The target is an acyl carrier protein from an unclassified Streptomyces.

Target sequence: MTDSASPVPAWFARFGQIVKDTCPDPQVGEEPDLALPMADLGIDSLGIVNLVVVIEDEYGLMFPQDLLVPEVFATPLTLWDALREHLLGLDATVPVSQPSARPAS

Starting minibinder: SSKSSSNEEQVEFIKELLSAVIEKLKEEAGDDEEIKKEIEELEELLEALNKGEIDVDYEGMPSITLKVLKYAPRKYIRKILRKMFRR

Predicted starting complex, target first:
Amino acid sequence: MTDSASPVPAWFARFGQIVKDTCPDPQVGEEPDLALPMADLGIDSLGIVNLVVVIEDEYGLMFPQDLLVPEVFATPLTLWDALREHLLGLDATVPVSQPSARPAS
Amino acid sequence: SSKSSSNEEQVEFIKELLSAVIEKLKEEAGDDEEIKKEIEELEELLEALNKGEIDVDYEGMPSITLKVLKYAPRKYIRKILRKMFRR
């Protein structure tokens, strides 16, 4: 994953805001450290439930059941990595003969 | 009251969601044996939570939460979250 002029940066910015809004005790003026365990950010069972529901609403998707596992929810970054791959897979599975007739332009 | 004071709220939240999920699945199960087996597992989990046999510090609590999310009606969850969070 070297570089992408795709929607990934906008997706990440939205994801970061979702995590920030889920933290019950946010640090003023700073983004949460997305590499910390969820519990260290104050994200407990209620917070995890909130993350899933808000992500589904903000991205217009059904959270994949295969990703509802503790390994994915270890930190916000592990969750982002799984979400990013899922979102990219959805884009890749809109297959049918390239509906935009010009992928090169 | 800023640290682990929410543990009891987490357990009560999970119990409430689990009860609603069980009721929903029972309405939809019909003859689907896979769904019936899931209902039995969820009922055993709810019973263990009610008896205090599962500690809130139990390392499996994230797995329990995610399992409940697998079946929970999203509209019901959203209503609860609005009441519990700033919305």

Every structure here is a prediction, and the binding outcomes are computed from the modelled interfaces rather than measured.

## Mutant 1: positions 6 and 85

Changing the binder's Ser6 to Lys and Phe85 to Val is predicted to be tolerated. Loop position 6 makes no lasting contact in either form. In helix 4, Phe85 lies against target Leu46 and Asn50, contacts the shorter valine loses, while binder Thr65 picks up target Ile48. The ring seems dispensable here. The starting design remains the template, the best design so far, on which each new mutant is built.

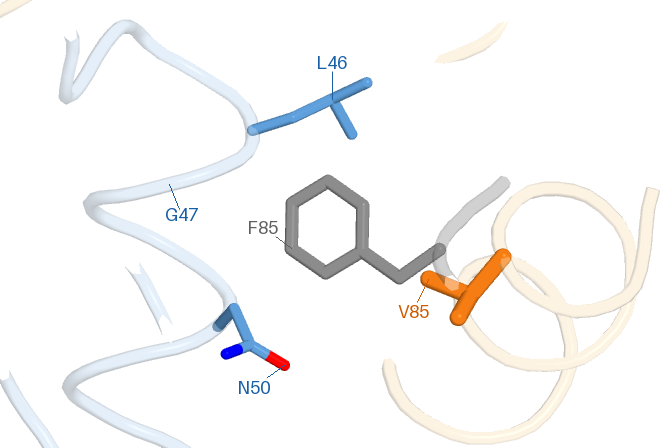
Binder Phe85 to Val, with the old side chain gray, the new one orange, and target Leu46, Gly47 and Asn50 blue. Here and below, any dashes link polar atoms that lie close in one sampled model; some don't hold up in repeat predictions, and the text doesn't count them.

## Mutant 2: positions 2, 77 and 80

With Ser2 to Leu, Ile77 to Ala and Ile80 to Leu, the binder ranks better. Unlike serine, Leu2 in the N-terminal loop rests on target Thr22. In helix 4, position 77 still only grazes target Val49 and Val53, and position 80 remains unengaged. Binder Leu66 also gains target Ile48, and binder Leu81 gains target Leu46. The added nonpolar packing may help, though no single mutation can be credited. All three enter the template.

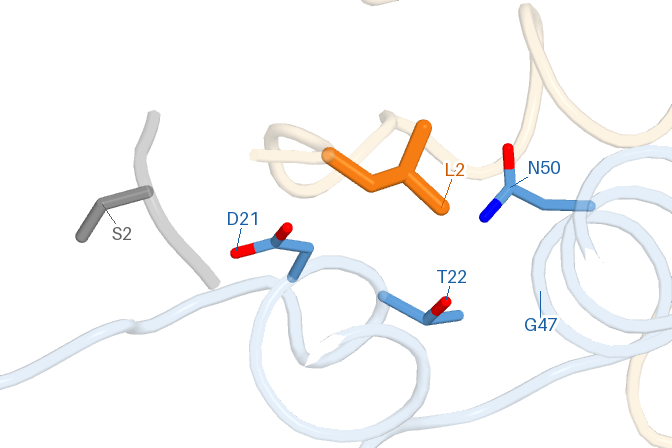
Binder Ser2 to Leu near target Asp21, Thr22, Gly47 and Asn50, with the old binder overlaid on the new pose.

## Mutant 3: position 2

Leu2 to Phe ranks about level with the template. The ring gives up target Thr22 and only brushes Cys23 and Pro24, while binder Leu81 trades target Leu46 for Val53. Another large hydrophobic residue appears acceptable in this loop, but Leu2 stays.

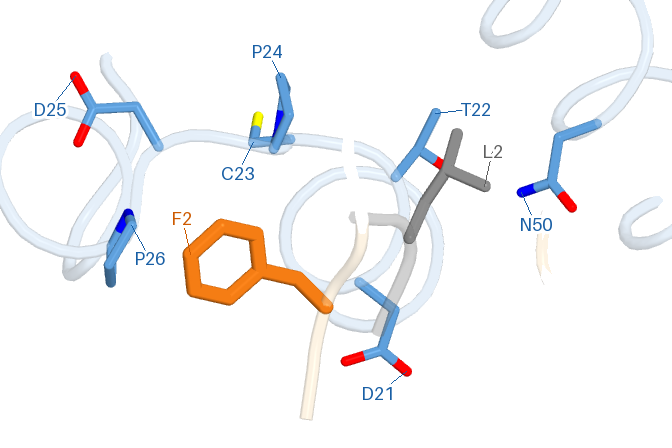
Binder Leu2 to Phe beside the target stretch from Asp21 to Pro26, and Asn50.

## Mutant 4: positions 1 and 65

Combining Ser1 to Asn with Thr65 to Tyr is predicted to be severely damaging. The binder can no longer be placed reliably, so its new contacts are unknown. In the template, Ser1 has no stable partner, whereas Thr65 in helix 3 sits against target Ser45 and hydrogen-bonds to it. Tyrosine may be too bulky there, although this pair alone cannot show it. Neither mutation is kept.

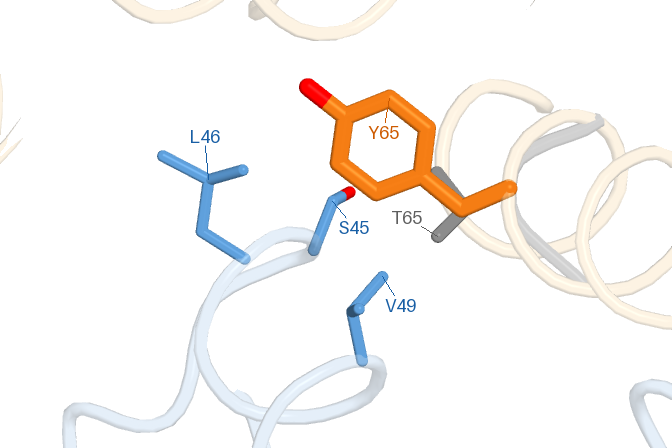
Binder Thr65 to Tyr with target Ser45, Leu46 and Val49.

## Mutant 5: position 74

Arg74 to Glu ranks far worse and is discarded. The arginine, in helix 4, lies along target Glu56 and forms a salt bridge with it. The mutant yields no dependable pose, but the likely cause is that charge reversal replaces this attraction with repulsion between carboxylates.

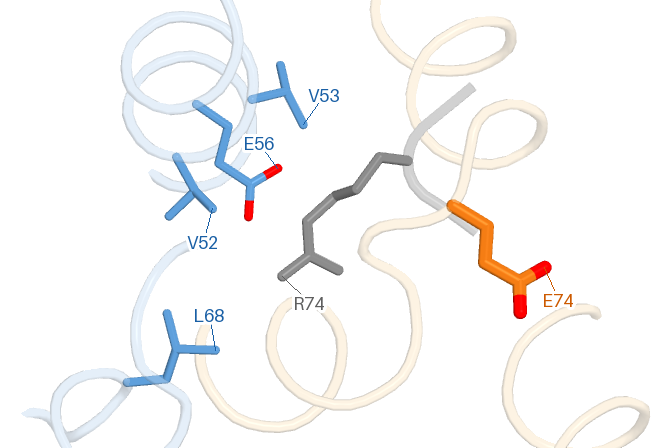
Binder Arg74 to Glu, overlaid on the earlier pose, with target Val52, Val53, Glu56 and Leu68.

## Mutant 6: position 1

On its own, Ser1 to Asn is predicted to be tolerated. Where serine had no partner, asparagine hydrogen-bonds to the backbone of target Cys23 and touches Pro26. These extra contacts bring no advantage, so the template keeps Ser1. The result points to Thr65 to Tyr as the source of the damage in mutant 4.

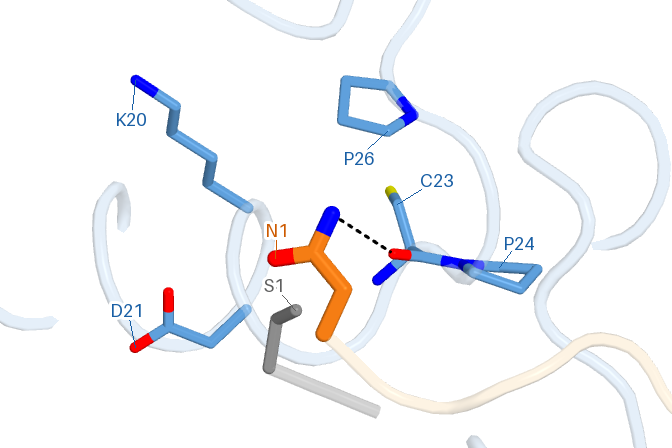
Binder Ser1 to Asn with target Lys20, Asp21, Cys23, Pro24 and Pro26.

## Mutant 7: positions 13, 66 and 85

Together, Phe13 to Lys, Leu66 to Glu and Phe85 to His are predicted to weaken binding greatly. In the template, Phe13 of helix 1 covers target Leu46 and Val49, and binder Phe85 also meets that leucine. Leu66 of helix 3 nestles among target Ile48, Leu68, Val69, Pro70 and Phe73. Burying charges against such nonpolar surfaces is probably costly, but the mutant has no trustworthy pose and the effects cannot be separated. The template stands.

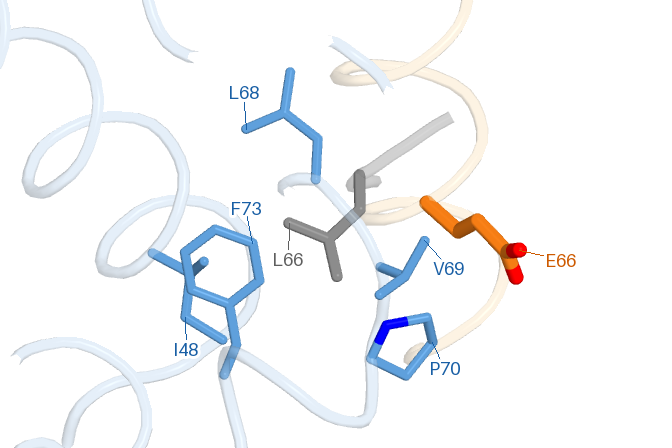
Binder Leu66 to Glu with target Ile48, Leu68, Val69, Pro70 and Phe73.

## Mutant 8: positions 13 and 81

The mutant carrying Phe13 to Ser and Leu81 to His ranks worse. Ser13 still reaches target Leu46 but loses Val49. In helix 4, His81 keeps target Asn50 and adds a hydrogen bond to it, but lets go of Leu46 and Val49. Binder Gln10 also gains a hydrogen bond to the backbone of target Ser45. The new polar contacts apparently cannot repay the lost hydrophobic packing, and both mutations are dropped.

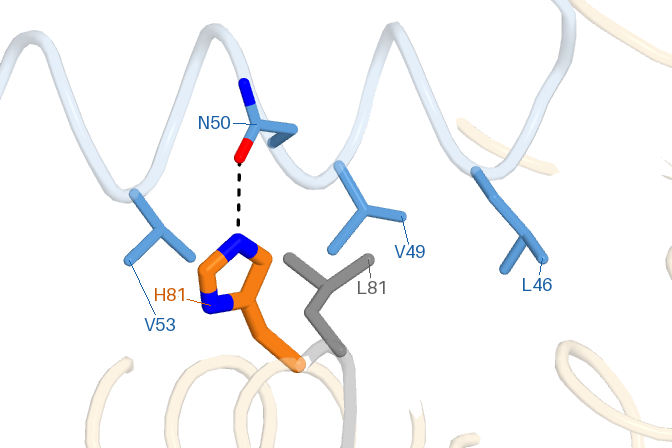
Binder Leu81 to His with target Leu46, Val49, Asn50 and Val53.

## Mutant 9: position 58

Tyr58 to His is predicted to be advantageous and joins the template. Neither side chain at this loop position holds a contact with the target. Binder Gln10 gains a hydrogen bond to the backbone of target Ser45, but that also happens in mutant 8, so the contacts do not clearly explain the improvement.

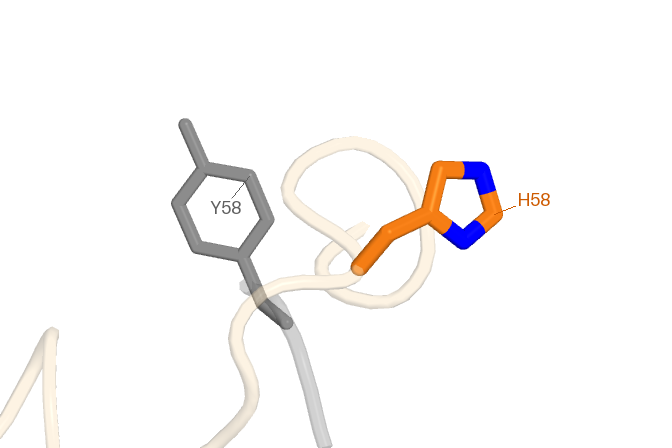
Binder Tyr58 to His, with the old binder overlaid on the new pose and no target residue near enough to draw.

## Mutant 10: position 61

Met61 to Asp ranks better and is carried forward. This loop residue shifts from skimming target Ser45 to skimming Pro70. Its binder neighbor Pro62 moves from target Ile48 onto Pro70, and binder Thr65 loses its hydrogen bond to target Ser45. Aspartate often stabilizes the start of a helix, so it may help seat helix 3, though the contacts do not establish this.

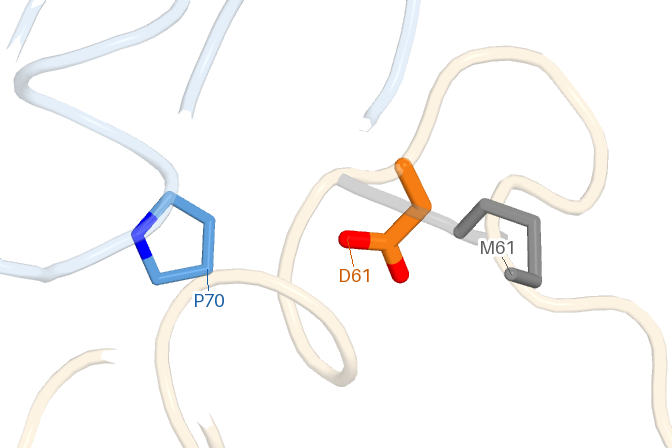
Binder Met61 to Asp near target Pro70, with the old binder overlaid on the new pose.

## Mutant 11: positions 13, 57 and 78

Mutating the binder's Phe13 to His, Asp57 to Ser and Arg78 to Ser is predicted to be highly damaging. No reliable pose emerges. In the template, Phe13 covers target Leu46 and Val49, and the binder's loop residue Asp57 only grazes target Asp44. Arg78 in helix 4 leans on target Val53 and forms a salt bridge with the target's own Asp57. Poorer packing and a lost charge pair could both contribute. None of the mutations is retained.

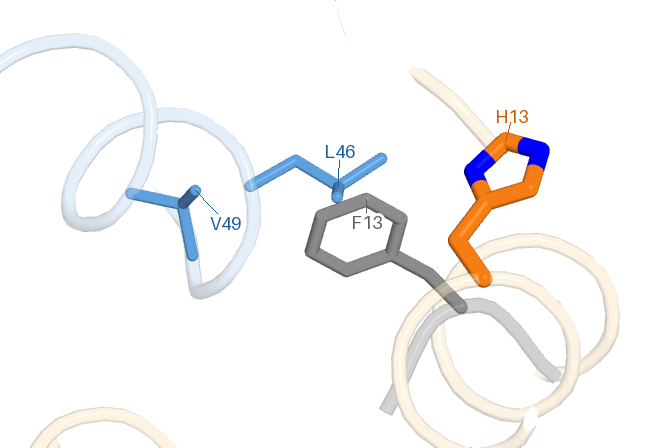
Binder Phe13 to His with target Leu46 and Val49.

## Mutant 12: position 66

Leu66 to Tyr ranks far worse, so leucine stays. Tyrosine keeps target Leu68, Val69, Pro70 and Phe73 and adds Ile48. Elsewhere, binder Pro62 loses target Pro70 and binder Leu81 loses target Leu46. Binder Gln10 switches its hydrogen bonding from target Ser45 to Asp44, while binder Thr65 regains its bond to that serine. Plausibly the larger, hydroxyl-bearing ring fits this hydrophobic patch poorly and disturbs the rest of the interface.

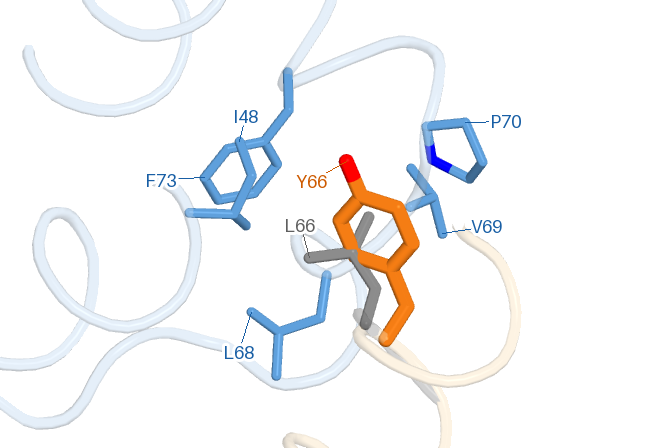
Binder Leu66 to Tyr with target Ile48, Leu68, Val69, Pro70 and Phe73.

## Mutant 13: position 2

Leu2 to Asp is predicted to weaken binding and is not adopted. In the current template, Leu2 rests on target Thr22 and shares a backbone-to-backbone hydrogen bond with target Asp21. Aspartate holds neither contact, and the binder sits differently. Lost nonpolar surface may be responsible, perhaps along with repulsion from target Asp21.

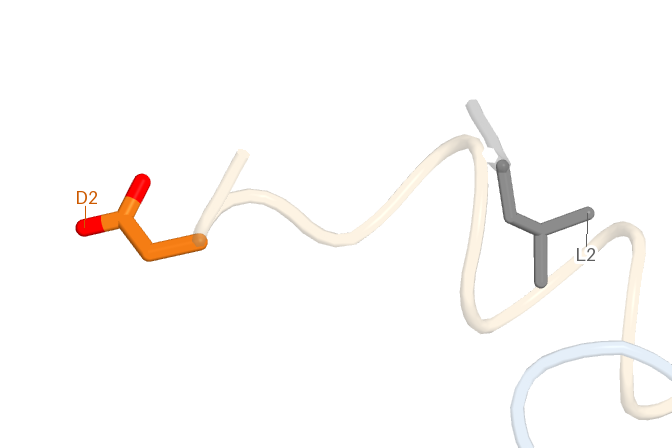
Binder Leu2 to Asp, with the old binder overlaid on the new pose and no target residue near enough to draw.

## Mutant 14: position 78

With Arg78 to Lys, the design ranks worse. The pose changes, and lysine only brushes target Val53 and Asp57, where arginine provides packing and a salt bridge. Positive charge alone seems insufficient, and arginine's reach and broad guanidinium group probably matter. Arg78 is retained.

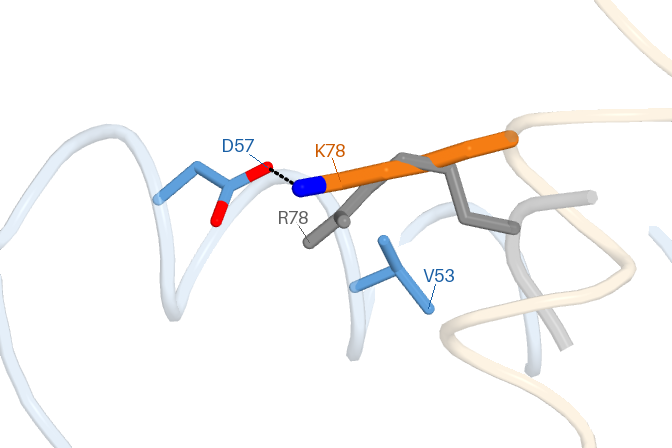
Binder Arg78 to Lys with target Val53 and Asp57.

## Mutant 15: position 2

Leu2 to Ala is predicted to be damaging. As with aspartate, the contacts with target Asp21 and Thr22 vanish and the pose shifts. Since alanine is uncharged and phenylalanine is tolerated on an earlier template, hydrophobic bulk looks like the useful property. The template keeps Leu2.

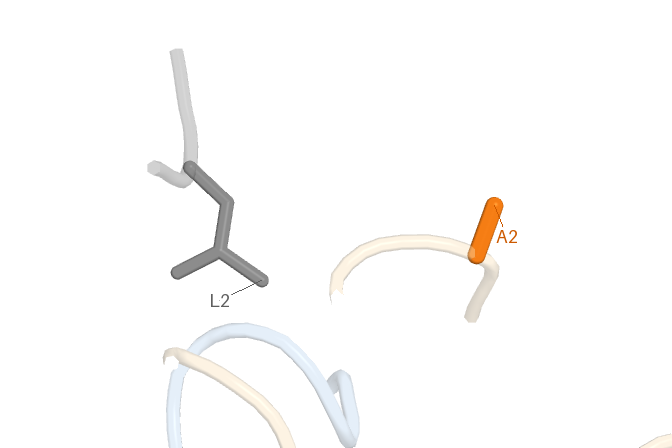
Binder Leu2 to Ala, with the old binder overlaid on the new pose and no target residue within drawing range.

## Mutant 16: position 56

Val56 to Ser ranks worse and is set aside. This loop valine makes only glancing contact with target Ser45, and serine makes none that persists. So small a loss hardly explains the result, though valine may also support the binder's own fold.

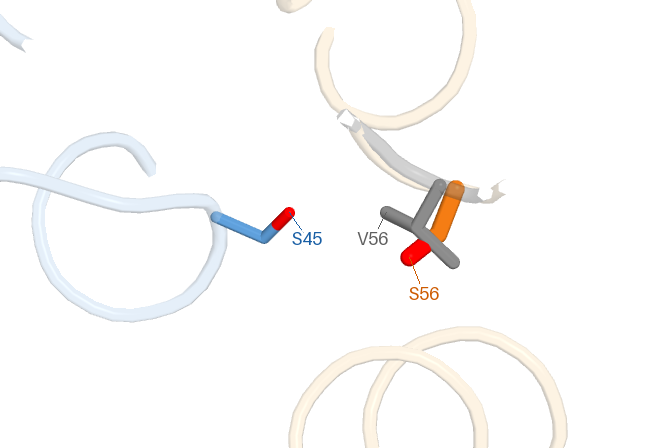
Binder Val56 to Ser with target Ser45.

## Mutant 17: position 5

Ser5 to Phe is predicted to strengthen binding and enters the template. In the N-terminal loop, Ser5 hydrogen-bonds to target Asp44. Phe5 bonds to the same residue through its backbone and also settles against target Leu46. The gain probably comes from covering more hydrophobic surface while preserving a polar link.

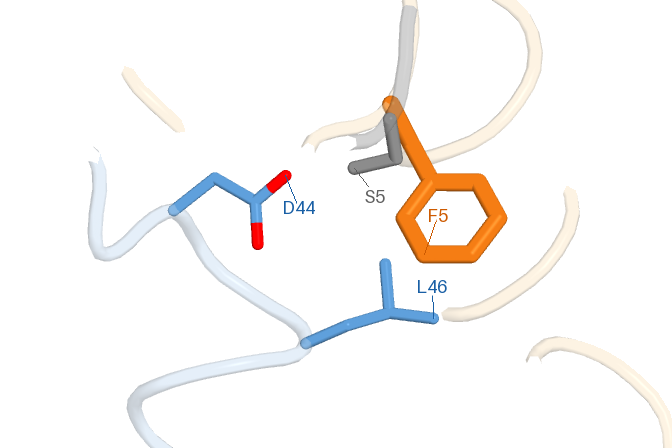
Binder Ser5 to Phe with target Asp44 and Leu46.

## Mutant 18: positions 55 and 85

Pairing Asp55 to Pro with Phe85 to Tyr ranks better, and both are kept. Loop position 55 has no stable target contact before or after. Phe85 by now only grazes target Leu46, whereas Tyr85 packs against it and hydrogen-bonds to the backbone of target Gly47. Binder Ser1 gains target Pro24, and binder Leu81 loses target Val53. Tyrosine may anchor the end of helix 4 and proline may stiffen its loop, but neither is tested alone.

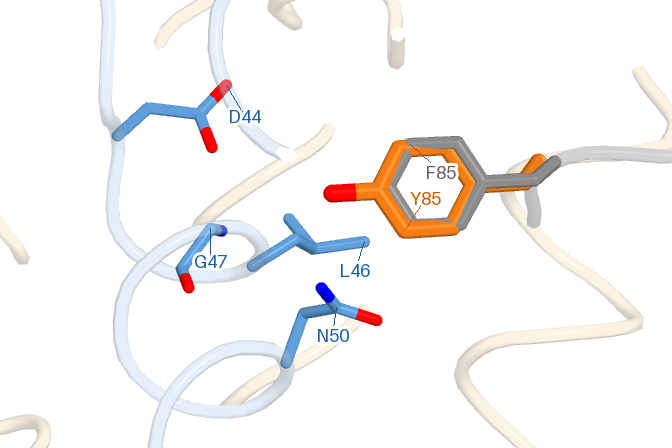
Binder Phe85 to Tyr with target Asp44, Leu46, Gly47 and Asn50.

## The resulting design

Mutant 18 is the best design overall, ranking far better than the start, and its interface is predicted with confidence. It carries Ser2 to Leu, Ser5 to Phe, Asp55 to Pro, Tyr58 to His, Met61 to Asp, Ile77 to Ala, Ile80 to Leu and Phe85 to Tyr.

Final sequence: SLKSFSNEEQVEFIKELLSAVIEKLKEEAGDDEEIKKEIEELEELLEALNKGEIPVDHEGDPSITLKVLKYAPRKYARKLLRKMYRR

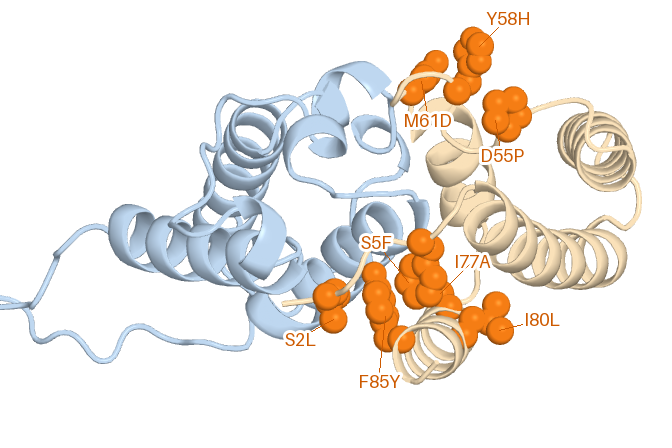
The whole final complex, with the target pale blue, the binder pale orange, and side chains that differ from the start as orange spheres.

## What this target wants from a binder

The predictions favor hydrophobic cover over target Leu46 and Val49. Binder Phe13 and Leu81 span both, while binder Phe5, Met84 and Tyr85 gather around the leucine. The patch formed by target Leu68, Val69, Pro70 and Phe73 prefers leucine to tyrosine at binder position 66.

Around this core, the favored designs keep arginines at binder positions 74 and 78, paired with target Glu56 and Asp57. Binder Gln10 and the compact Thr65 supply hydrogen bonds to target Ser45, and a large hydrophobic residue at binder position 2 suits the surface near target Thr22. In the binder's loop, Val56, His58 and Asp61 are preferred despite little or no direct contact.

The predictions argue against charge reversal at binder position 74, lysine at 78, tyrosine at 65 or 66, and small or acidic residues at 2. Polar or charged replacements at 13, 66 and 81 also look unfavorable, although the evidence for these comes from combined mutations. Added hydrogen bonds appear most useful when the hydrophobic packing beside them is preserved.